Side-chain replacements in a nanobody directed at a DUF2922 domain

The nanobody (VHH) covers a surface of a DUF2922 domain-containing protein from Bacillota made up of a β-strand, one face of a helix and the loop that follows that helix. In the starting design, the third complementarity-determining region (CDR3) runs alongside the strand, CDR1 and CDR2 meet the loop, and framework residues rest against the helix. All structures and binding effects described here are computed, and none has been tested by experiment.

Target sequence: MAQILEMSFQNESGRTTRIQIPDPKENLTPQEIQPVMDLVVSRNLFATSGGDIVKALGARILIRDAVEIIPGE

Starting nanobody sequence: QVQLQESGGGLVQAGGSLRLSCAASGRTDSILAMGWFRQAPGTEREFVAAIKWRSGRTYYADSVKGRFTISIDKAKNTVYLQMNSLKPEDTAVYYCAALARYEPDIAILYWGQGTQVTVSS

The two are predicted to dock like this:
Amino acid sequence: MAQILEMSFQNESGRTTRIQIPDPKENLTPQEIQPVMDLVVSRNLFATSGGDIVKALGARILIRDAVEIIPGE
Amino acid sequence: QVQLQESGGGLVQAGGSLRLSCAASGRTDSILAMGWFRQAPGTEREFVAAIKWRSGRTYYADSVKGRFTISIDKAKNTVYLQMNSLKPEDTAVYYCAALARYEPDIAILYWGQGTQVTVSS
């Protein structure tokens, strides 16, 4: 099961910008992620097409799974 | 995708110096920023230093200002951390990180596997 940690931010234009960590380490806690999000905002590390990042919106784990509808060999 | 390889860790006496290197490979022309984090046993990972790739602007945690210097070699896609005046509390695994653009509004944060720095008193 593939997992992606996705952190979401708002830029100066009001649009959503995302930073993704593929295959995040197991046992990531909100306490470990919040400082990274704060750093991105405070240091303007990600210049976007809609301007600088102005605030953090949240973080989520995206889970991708596949269910076979027609079983392969 | 971007692969990161740290090097330069080791054992050093208090007051000594070490230089860490982190070489990026793969699709490196999309790199926006690189930096260093560290994690001591029993603690959460903490920010150490970062550098914006195009501008060269640097950022440091208060605990390392004046002692650590982050720099880049764009031709080698490598970031360095010069660590001077090392203290026992600097003992940690140091992780390289790279922020790379994937789409106009999506970036990917890559991590290295870490290099151990041990500062003996």

Residues are numbered sequentially along each chain, not by an antibody scheme. Every replacement is in the nanobody, and each round is compared with the working design, the best one up to that point.

Round 1 changes tyrosine 59 to arginine in CDR2, and alanine 107 to arginine and leucine 109 to glycine in CDR3. Predicted binding is greatly reduced, and the variant cannot be placed reliably on the target. In the starting design, Tyr59 lies against target Arg43, while the backbone at 107 and 109 hydrogen-bonds to the target strand at Arg18 and Gln20. Added positive charge near arginines, crowding at 107 or loss of the leucine's contact with target Ile21 could each be responsible.

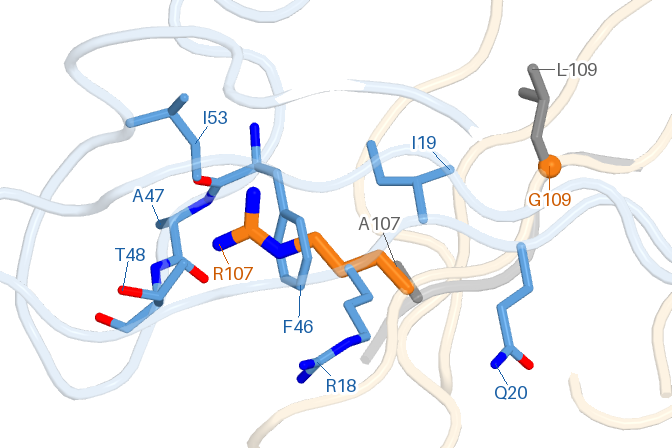
Alanine 107 to arginine and leucine 109 to glycine, overlaid on the earlier pose near target Arg18, Gln20 and Phe46, with old side chains gray, new ones orange and target residues blue. These views use one predicted model apiece and draw its polar contacts as dashes; the text follows the consensus of the predictions, so the two can differ.

Round 2 tests leucine 109 to arginine alone. This sharply reduces predicted binding and leaves no dependable model of the complex. Leu109 normally sits against target Ile21, and a long, charged side chain is probably a poor fit for that nonpolar spot.

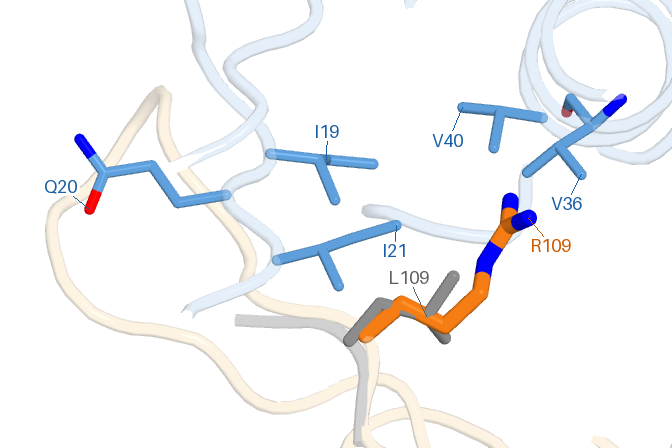
Leucine 109 to arginine, overlaid on the earlier pose near target Ile19, Ile21, Val36 and Val40.

In round 3, the replacement is tyrosine 59 to asparagine, and predicted binding is essentially unchanged. Asn59 keeps the tyrosine's hydrogen bond to the backbone of target Arg43 and also touches target Leu45. The pose shifts, so that nanobody Phe47 trades target Leu39 for Leu45 and nanobody Leu32 loses target Phe46. Gains and losses appear to balance, and the working design retains tyrosine.

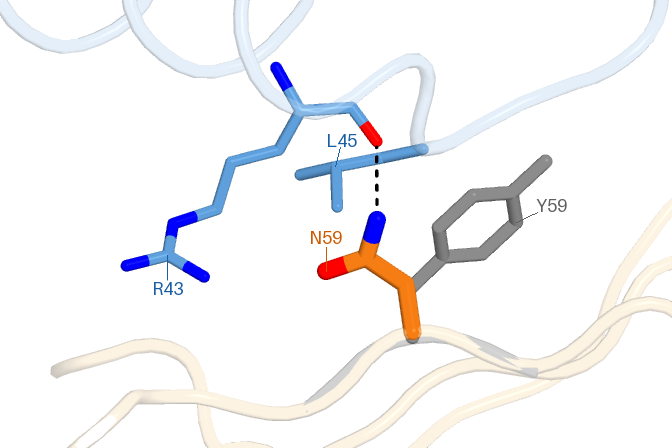
Tyrosine 59 to asparagine beside target Arg43 and Leu45, with the earlier nanobody overlaid on the new pose.

Round 4 combines isoleucine 106 to leucine, alanine 107 to proline and leucine 109 to tyrosine, all in CDR3. The result is a large reduction in predicted binding, with no trustworthy pose. Proline lacks the amide hydrogen that a backbone donates in strand pairing, so it may disrupt the bonding of position 107 to target Arg18 and Gln20. Tyrosine could also be too bulky beside target Ile21, but the causes cannot be separated.

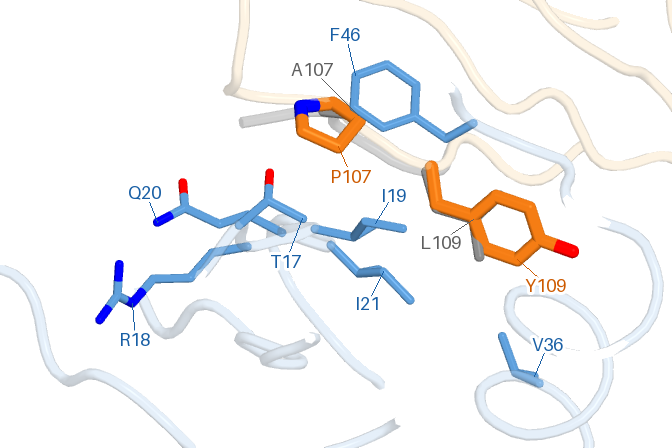
Leucine 109 to tyrosine and alanine 107 to proline near target Arg18, Gln20, Ile21 and Phe46.

Round 5 changes aspartate 105 to asparagine and alanine 107 to glycine in CDR3. Predicted binding is improved, and both replacements enter the working design. The two positions keep their backbone hydrogen bonds to the target strand, although 105 gives up a salt bridge with target Arg15 and 107 no longer touches target Phe46. In the framework, nanobody Arg45 gains a backbone hydrogen bond to target Glu32. The local contacts do not explain the improvement; glycine may let CDR3 settle closer to the target, but neither replacement is tested alone.

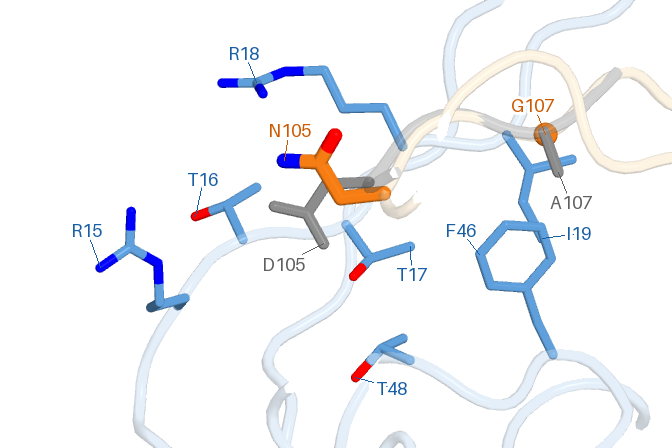
Aspartate 105 to asparagine and alanine 107 to glycine near target Arg15, Thr17, Arg18 and Phe46.

Round 6 introduces proline 104 to aspartate in CDR3, which improves predicted binding. The proline only grazes target Phe46, whereas Asp104 lies against target Thr48 and Ser49 and hydrogen-bonds to both the backbone and the side chain of the serine. A short carboxylate is a good partner for backbone amides and hydroxyls, which likely accounts for the gain. The aspartate is carried forward.

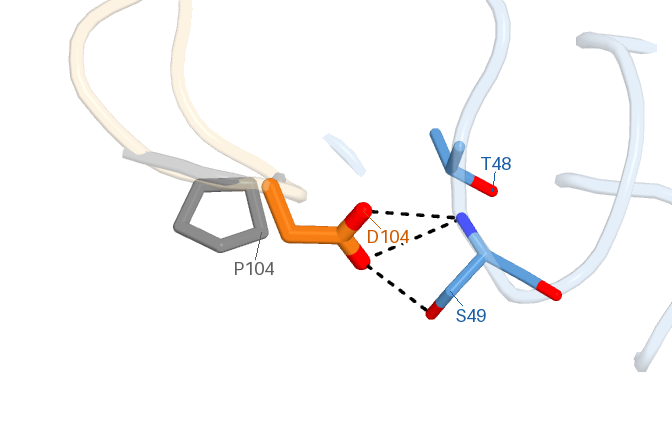
Proline 104 to aspartate beside target Thr48 and Ser49.

Round 7 brings alanine 33 to valine in CDR1, with alanine 100 to threonine and isoleucine 106 to leucine in CDR3. Predicted binding is improved, and all three are kept. Val33 makes a proper nonpolar contact with target Leu45, which alanine hardly reaches, and Leu106 rests on target Arg18 and Gln20, which the isoleucine by now only brushes. Thr100, like alanine, has little contact with target Phe46. Nanobody Asn105 gains hydrogen bonds to target Asn11 and Thr17, while nanobody Lys52 loses touch with target Leu45. A closer fit at 33 and 106 is a plausible explanation, though the credit belongs to the set.

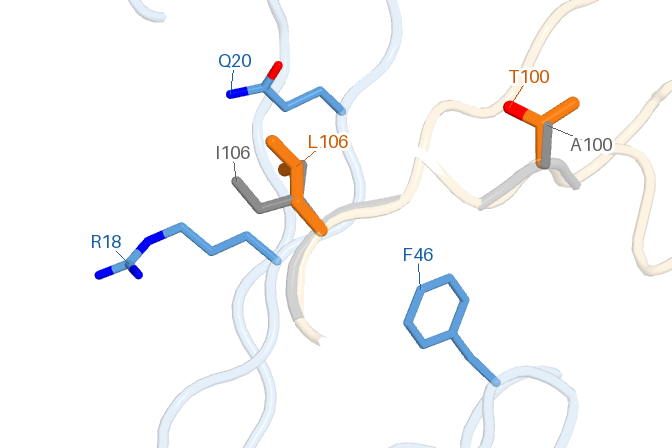
Isoleucine 106 to leucine and alanine 100 to threonine near target Arg18, Gln20 and Phe46.

The replacements in round 8 are leucine 32 to isoleucine in CDR1, tyrosine 59 to methionine in CDR2 and isoleucine 108 to leucine in CDR3. They leave predicted binding about the same and are not adopted. Position 32 stays on target Phe46, Met59 adds target Leu45 to its contact with Arg43, and position 108 moves from target Pro22 to Gln20. At target Glu32, a salt bridge from nanobody Arg45 appears as a hydrogen bond from nanobody Gln39 disappears. These exchanges seem to swap contacts for others of similar value.

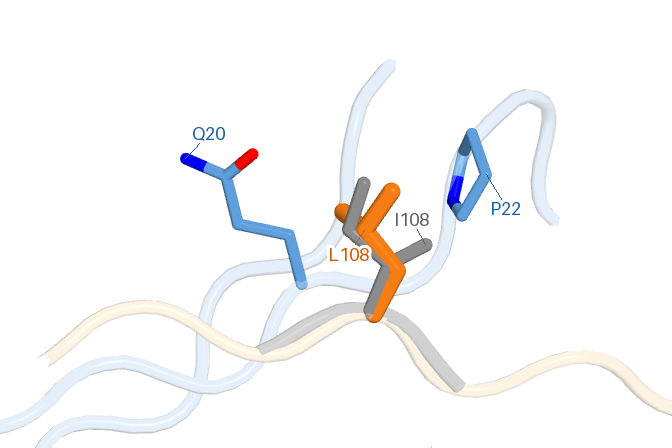
Isoleucine 108 to leucine near target Gln20 and Pro22.

Round 9 changes valine 33 to leucine, aspartate 104 to valine and isoleucine 108 to leucine. Here predicted binding is greatly reduced. Leu33 still meets target Leu45, and Leu108 shifts as it does in round 8. Val104, however, has no polar side chain to bond with target Ser49 and scarcely reaches it. That loss is the likeliest cause, consistent with round 6, although nanobody Tyr59 and Leu99 also lose their respective contacts with target Arg43 and Leu45.

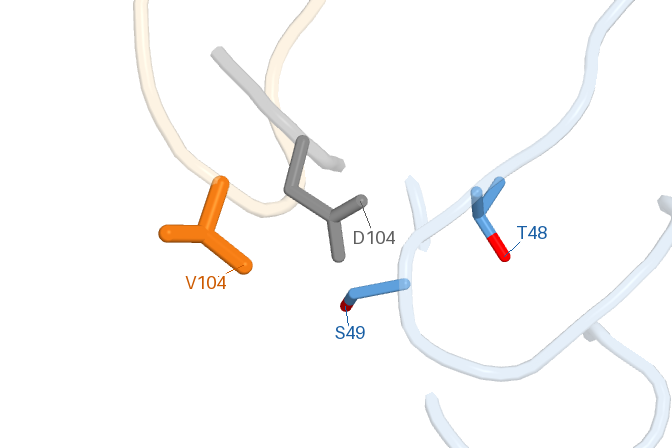
Aspartate 104 to valine beside target Thr48 and Ser49.

Round 10 pairs lysine 52 to threonine in CDR2 with glycine 107 to alanine. A large reduction in predicted binding follows. Lys52 hydrogen-bonds to the backbone of target Asn44, while the shorter threonine makes no stable target contact. Ala107 keeps the strand pairing and touches target Phe46 again, but nanobody Leu99 loses its own contact with that ring. The methyl group may compete for the same space, and either replacement could contribute.

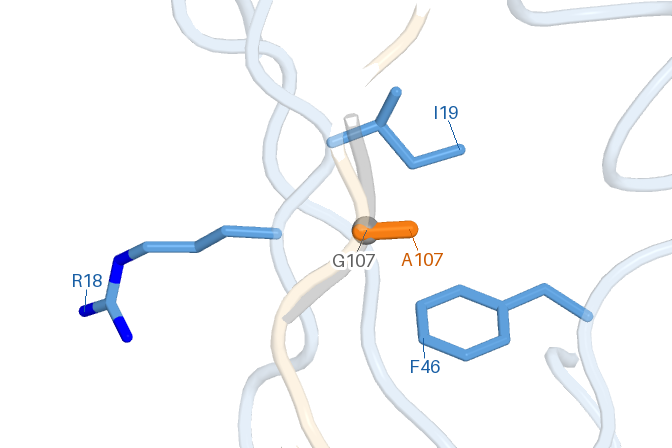
Glycine 107 to alanine near target Arg18, Ile19 and Phe46.

With tyrosine 102 to serine in round 11, predicted binding is virtually unchanged. Neither side chain at this CDR3 position makes a lasting contact with the target, so the ring appears dispensable. The hydrogen bond from nanobody Asn105 to target Asn11 is lost without evident cost, as in round 8. The working design keeps Tyr102.

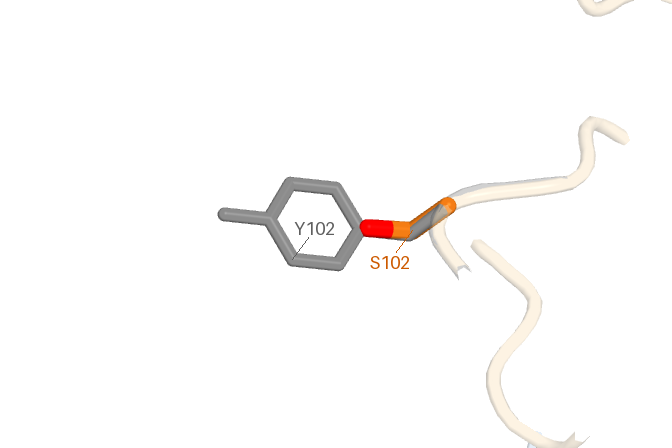
Tyrosine 102 to serine, with no target residue close enough to be drawn.

Round 12 examines leucine 32 to isoleucine by itself and shows no appreciable change in predicted binding. Both isomers lie against target Phe46, suggesting that this contact is indifferent to where the side chain branches. Leucine stays.

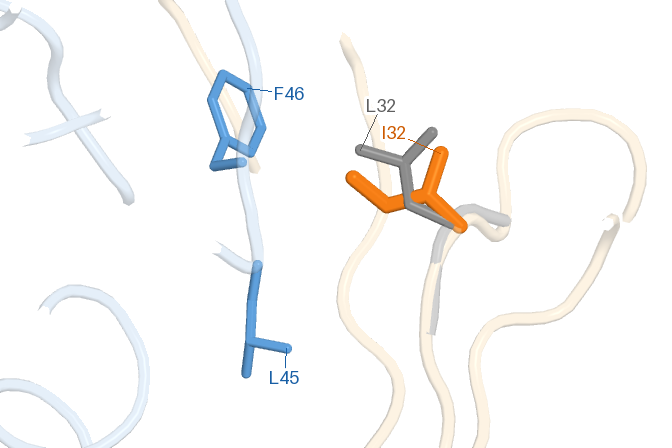
Leucine 32 to isoleucine beside target Leu45 and Phe46.

Round 13 changes leucine 99 to tyrosine, asparagine 105 to threonine and tyrosine 110 to methionine, all in CDR3. Predicted binding is strongly reduced, and the model yields no reliable complex. In the working design, Leu99 nestles among target Ile19, Leu45 and Phe46, Asn105 hydrogen-bonds to target Asn11 and Thr17, and Tyr110 covers target Pro22. Tyrosine may be too large for the hydrophobic cluster around 99, and threonine may lack the reach of asparagine, but their shares are unknown.

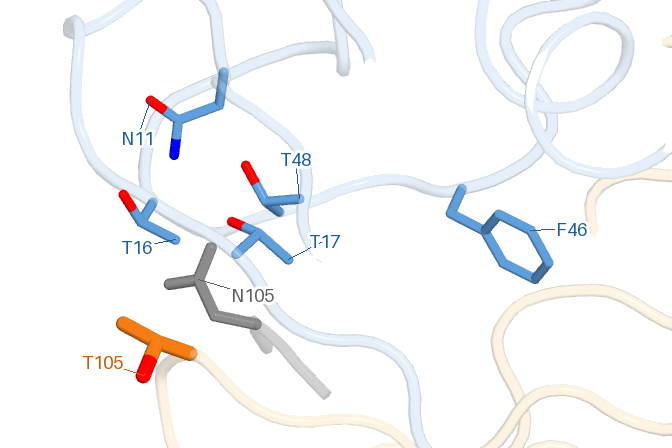
Asparagine 105 to threonine near target Asn11, Thr17 and Thr48.

In round 14, lysine 52 to histidine accompanies glycine 107 to arginine, and predicted binding is much reduced. His52 bonds to the backbone of target Leu45 instead of Asn44. Arg107 preserves the strand pairing and reaches target Ile19 and the backbone of Ala47. Meanwhile, nanobody Leu32, Val33 and Tyr59 lose their respective contacts with target Phe46, Leu45 and Arg43. One reading is that the new side chains gain local contacts at the expense of the fit of CDR1 and CDR2.

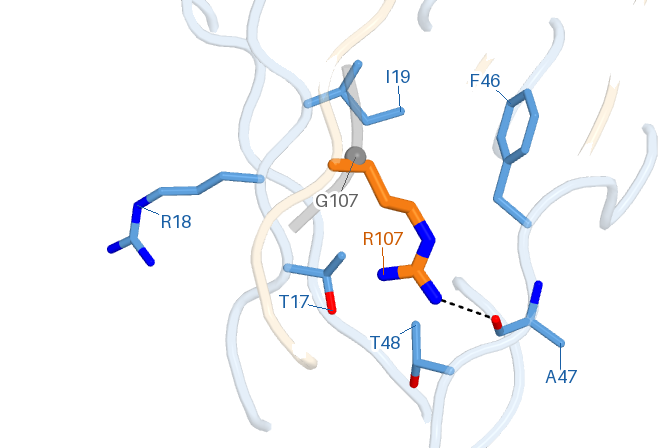
Glycine 107 to arginine near target Arg18, Ile19, Phe46 and Ala47.

Round 15 combines lysine 52 to threonine, leucine 99 to tyrosine and glycine 107 to tyrosine. The variant shows greatly reduced predicted binding and no credible pose. It removes the lysine that reaches target Asn44 and introduces two large rings near target Ile19 and Phe46, so crowding is a reasonable, though unproven, explanation.

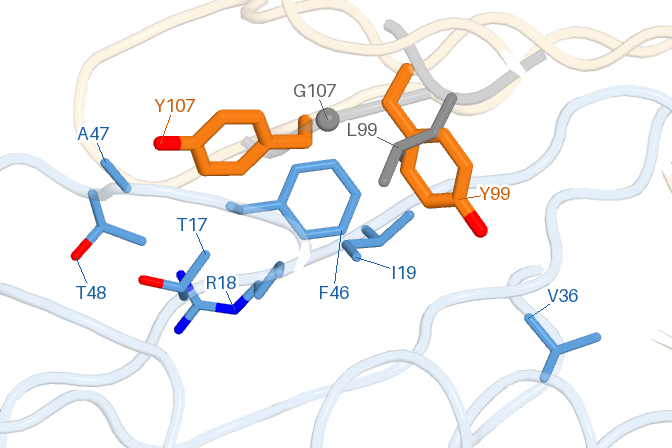
Glycine 107 to tyrosine and leucine 99 to tyrosine near target Ile19, Val36 and Phe46.

Round 16 tests tyrosine 110 to arginine, leaving predicted binding largely unchanged. The tyrosine ring lies on target Pro22, whereas arginine makes only a glancing contact, so this interaction seems to contribute little. The replacement is not retained.

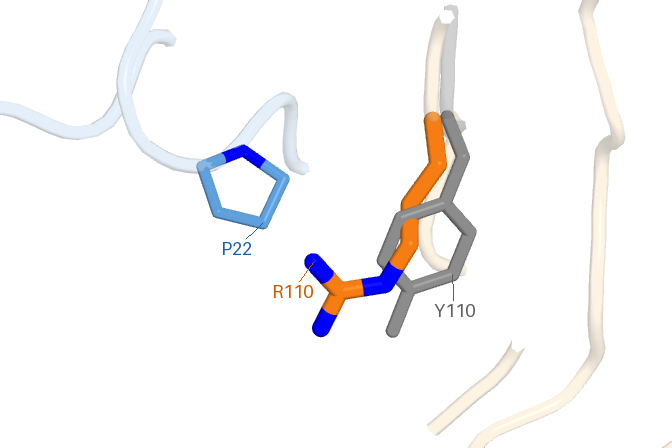
Tyrosine 110 to arginine beside target Pro22.

The best design overall is the one from round 7, which differs from the start by Val33, Thr100, Asp104, Asn105, Leu106 and Gly107. Its predicted binding is greatly improved over the starting design, and its interface is modeled with moderate confidence.

Final nanobody sequence: QVQLQESGGGLVQAGGSLRLSCAASGRTDSILVMGWFRQAPGTEREFVAAIKWRSGRTYYADSVKGRFTISIDKAKNTVYLQMNSLKPEDTAVYYCAALTRYEDNLGILYWGQGTQVTVSS

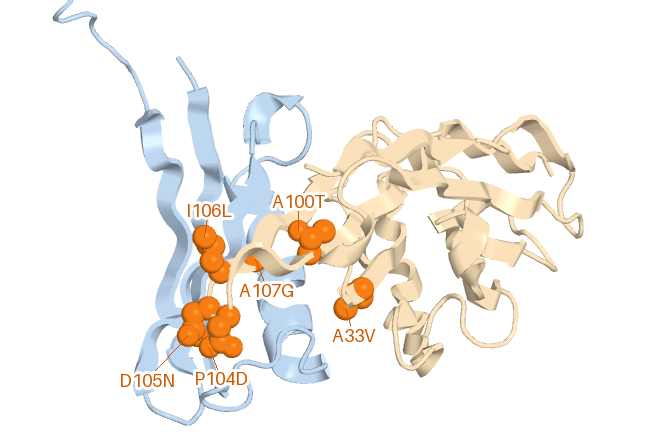
The whole final complex, with the target pale blue, the nanobody pale orange and side chains that differ from the start shown as orange spheres.

Against this target, the predictions favor a CDR3 whose backbone at 105, 107 and 109 pairs with the strand at target Arg18 and Gln20. They favor medium-sized aliphatic side chains on the hydrophobic surface, with nanobody Leu109 on target Ile21, Leu99 among target Ile19, Leu45 and Phe46, Val33 on target Leu45, and leucine or isoleucine at 32 on target Phe46. Framework residues Phe37 and Phe47, which are never varied, cover target Leu39. The polar rim is best served by nanobody Asp104 at target Ser49, with Asn105 near target Thr17 and Lys52 reaching the backbone of target Asn44.

The preferences for aspartate at 104 and against arginine at 109 rest on single replacements. Those for Lys52, Val33, Leu99, Asn105, Leu106 and Gly107 come only from combinations and are less certain. Nanobody positions 59, 102 and 110, and probably 108, tolerate some variation. The predictions argue against a charge at 109, a nonpolar residue at 104, an aromatic ring at 99, shortening Lys52, and proline or a bulky side chain at 107.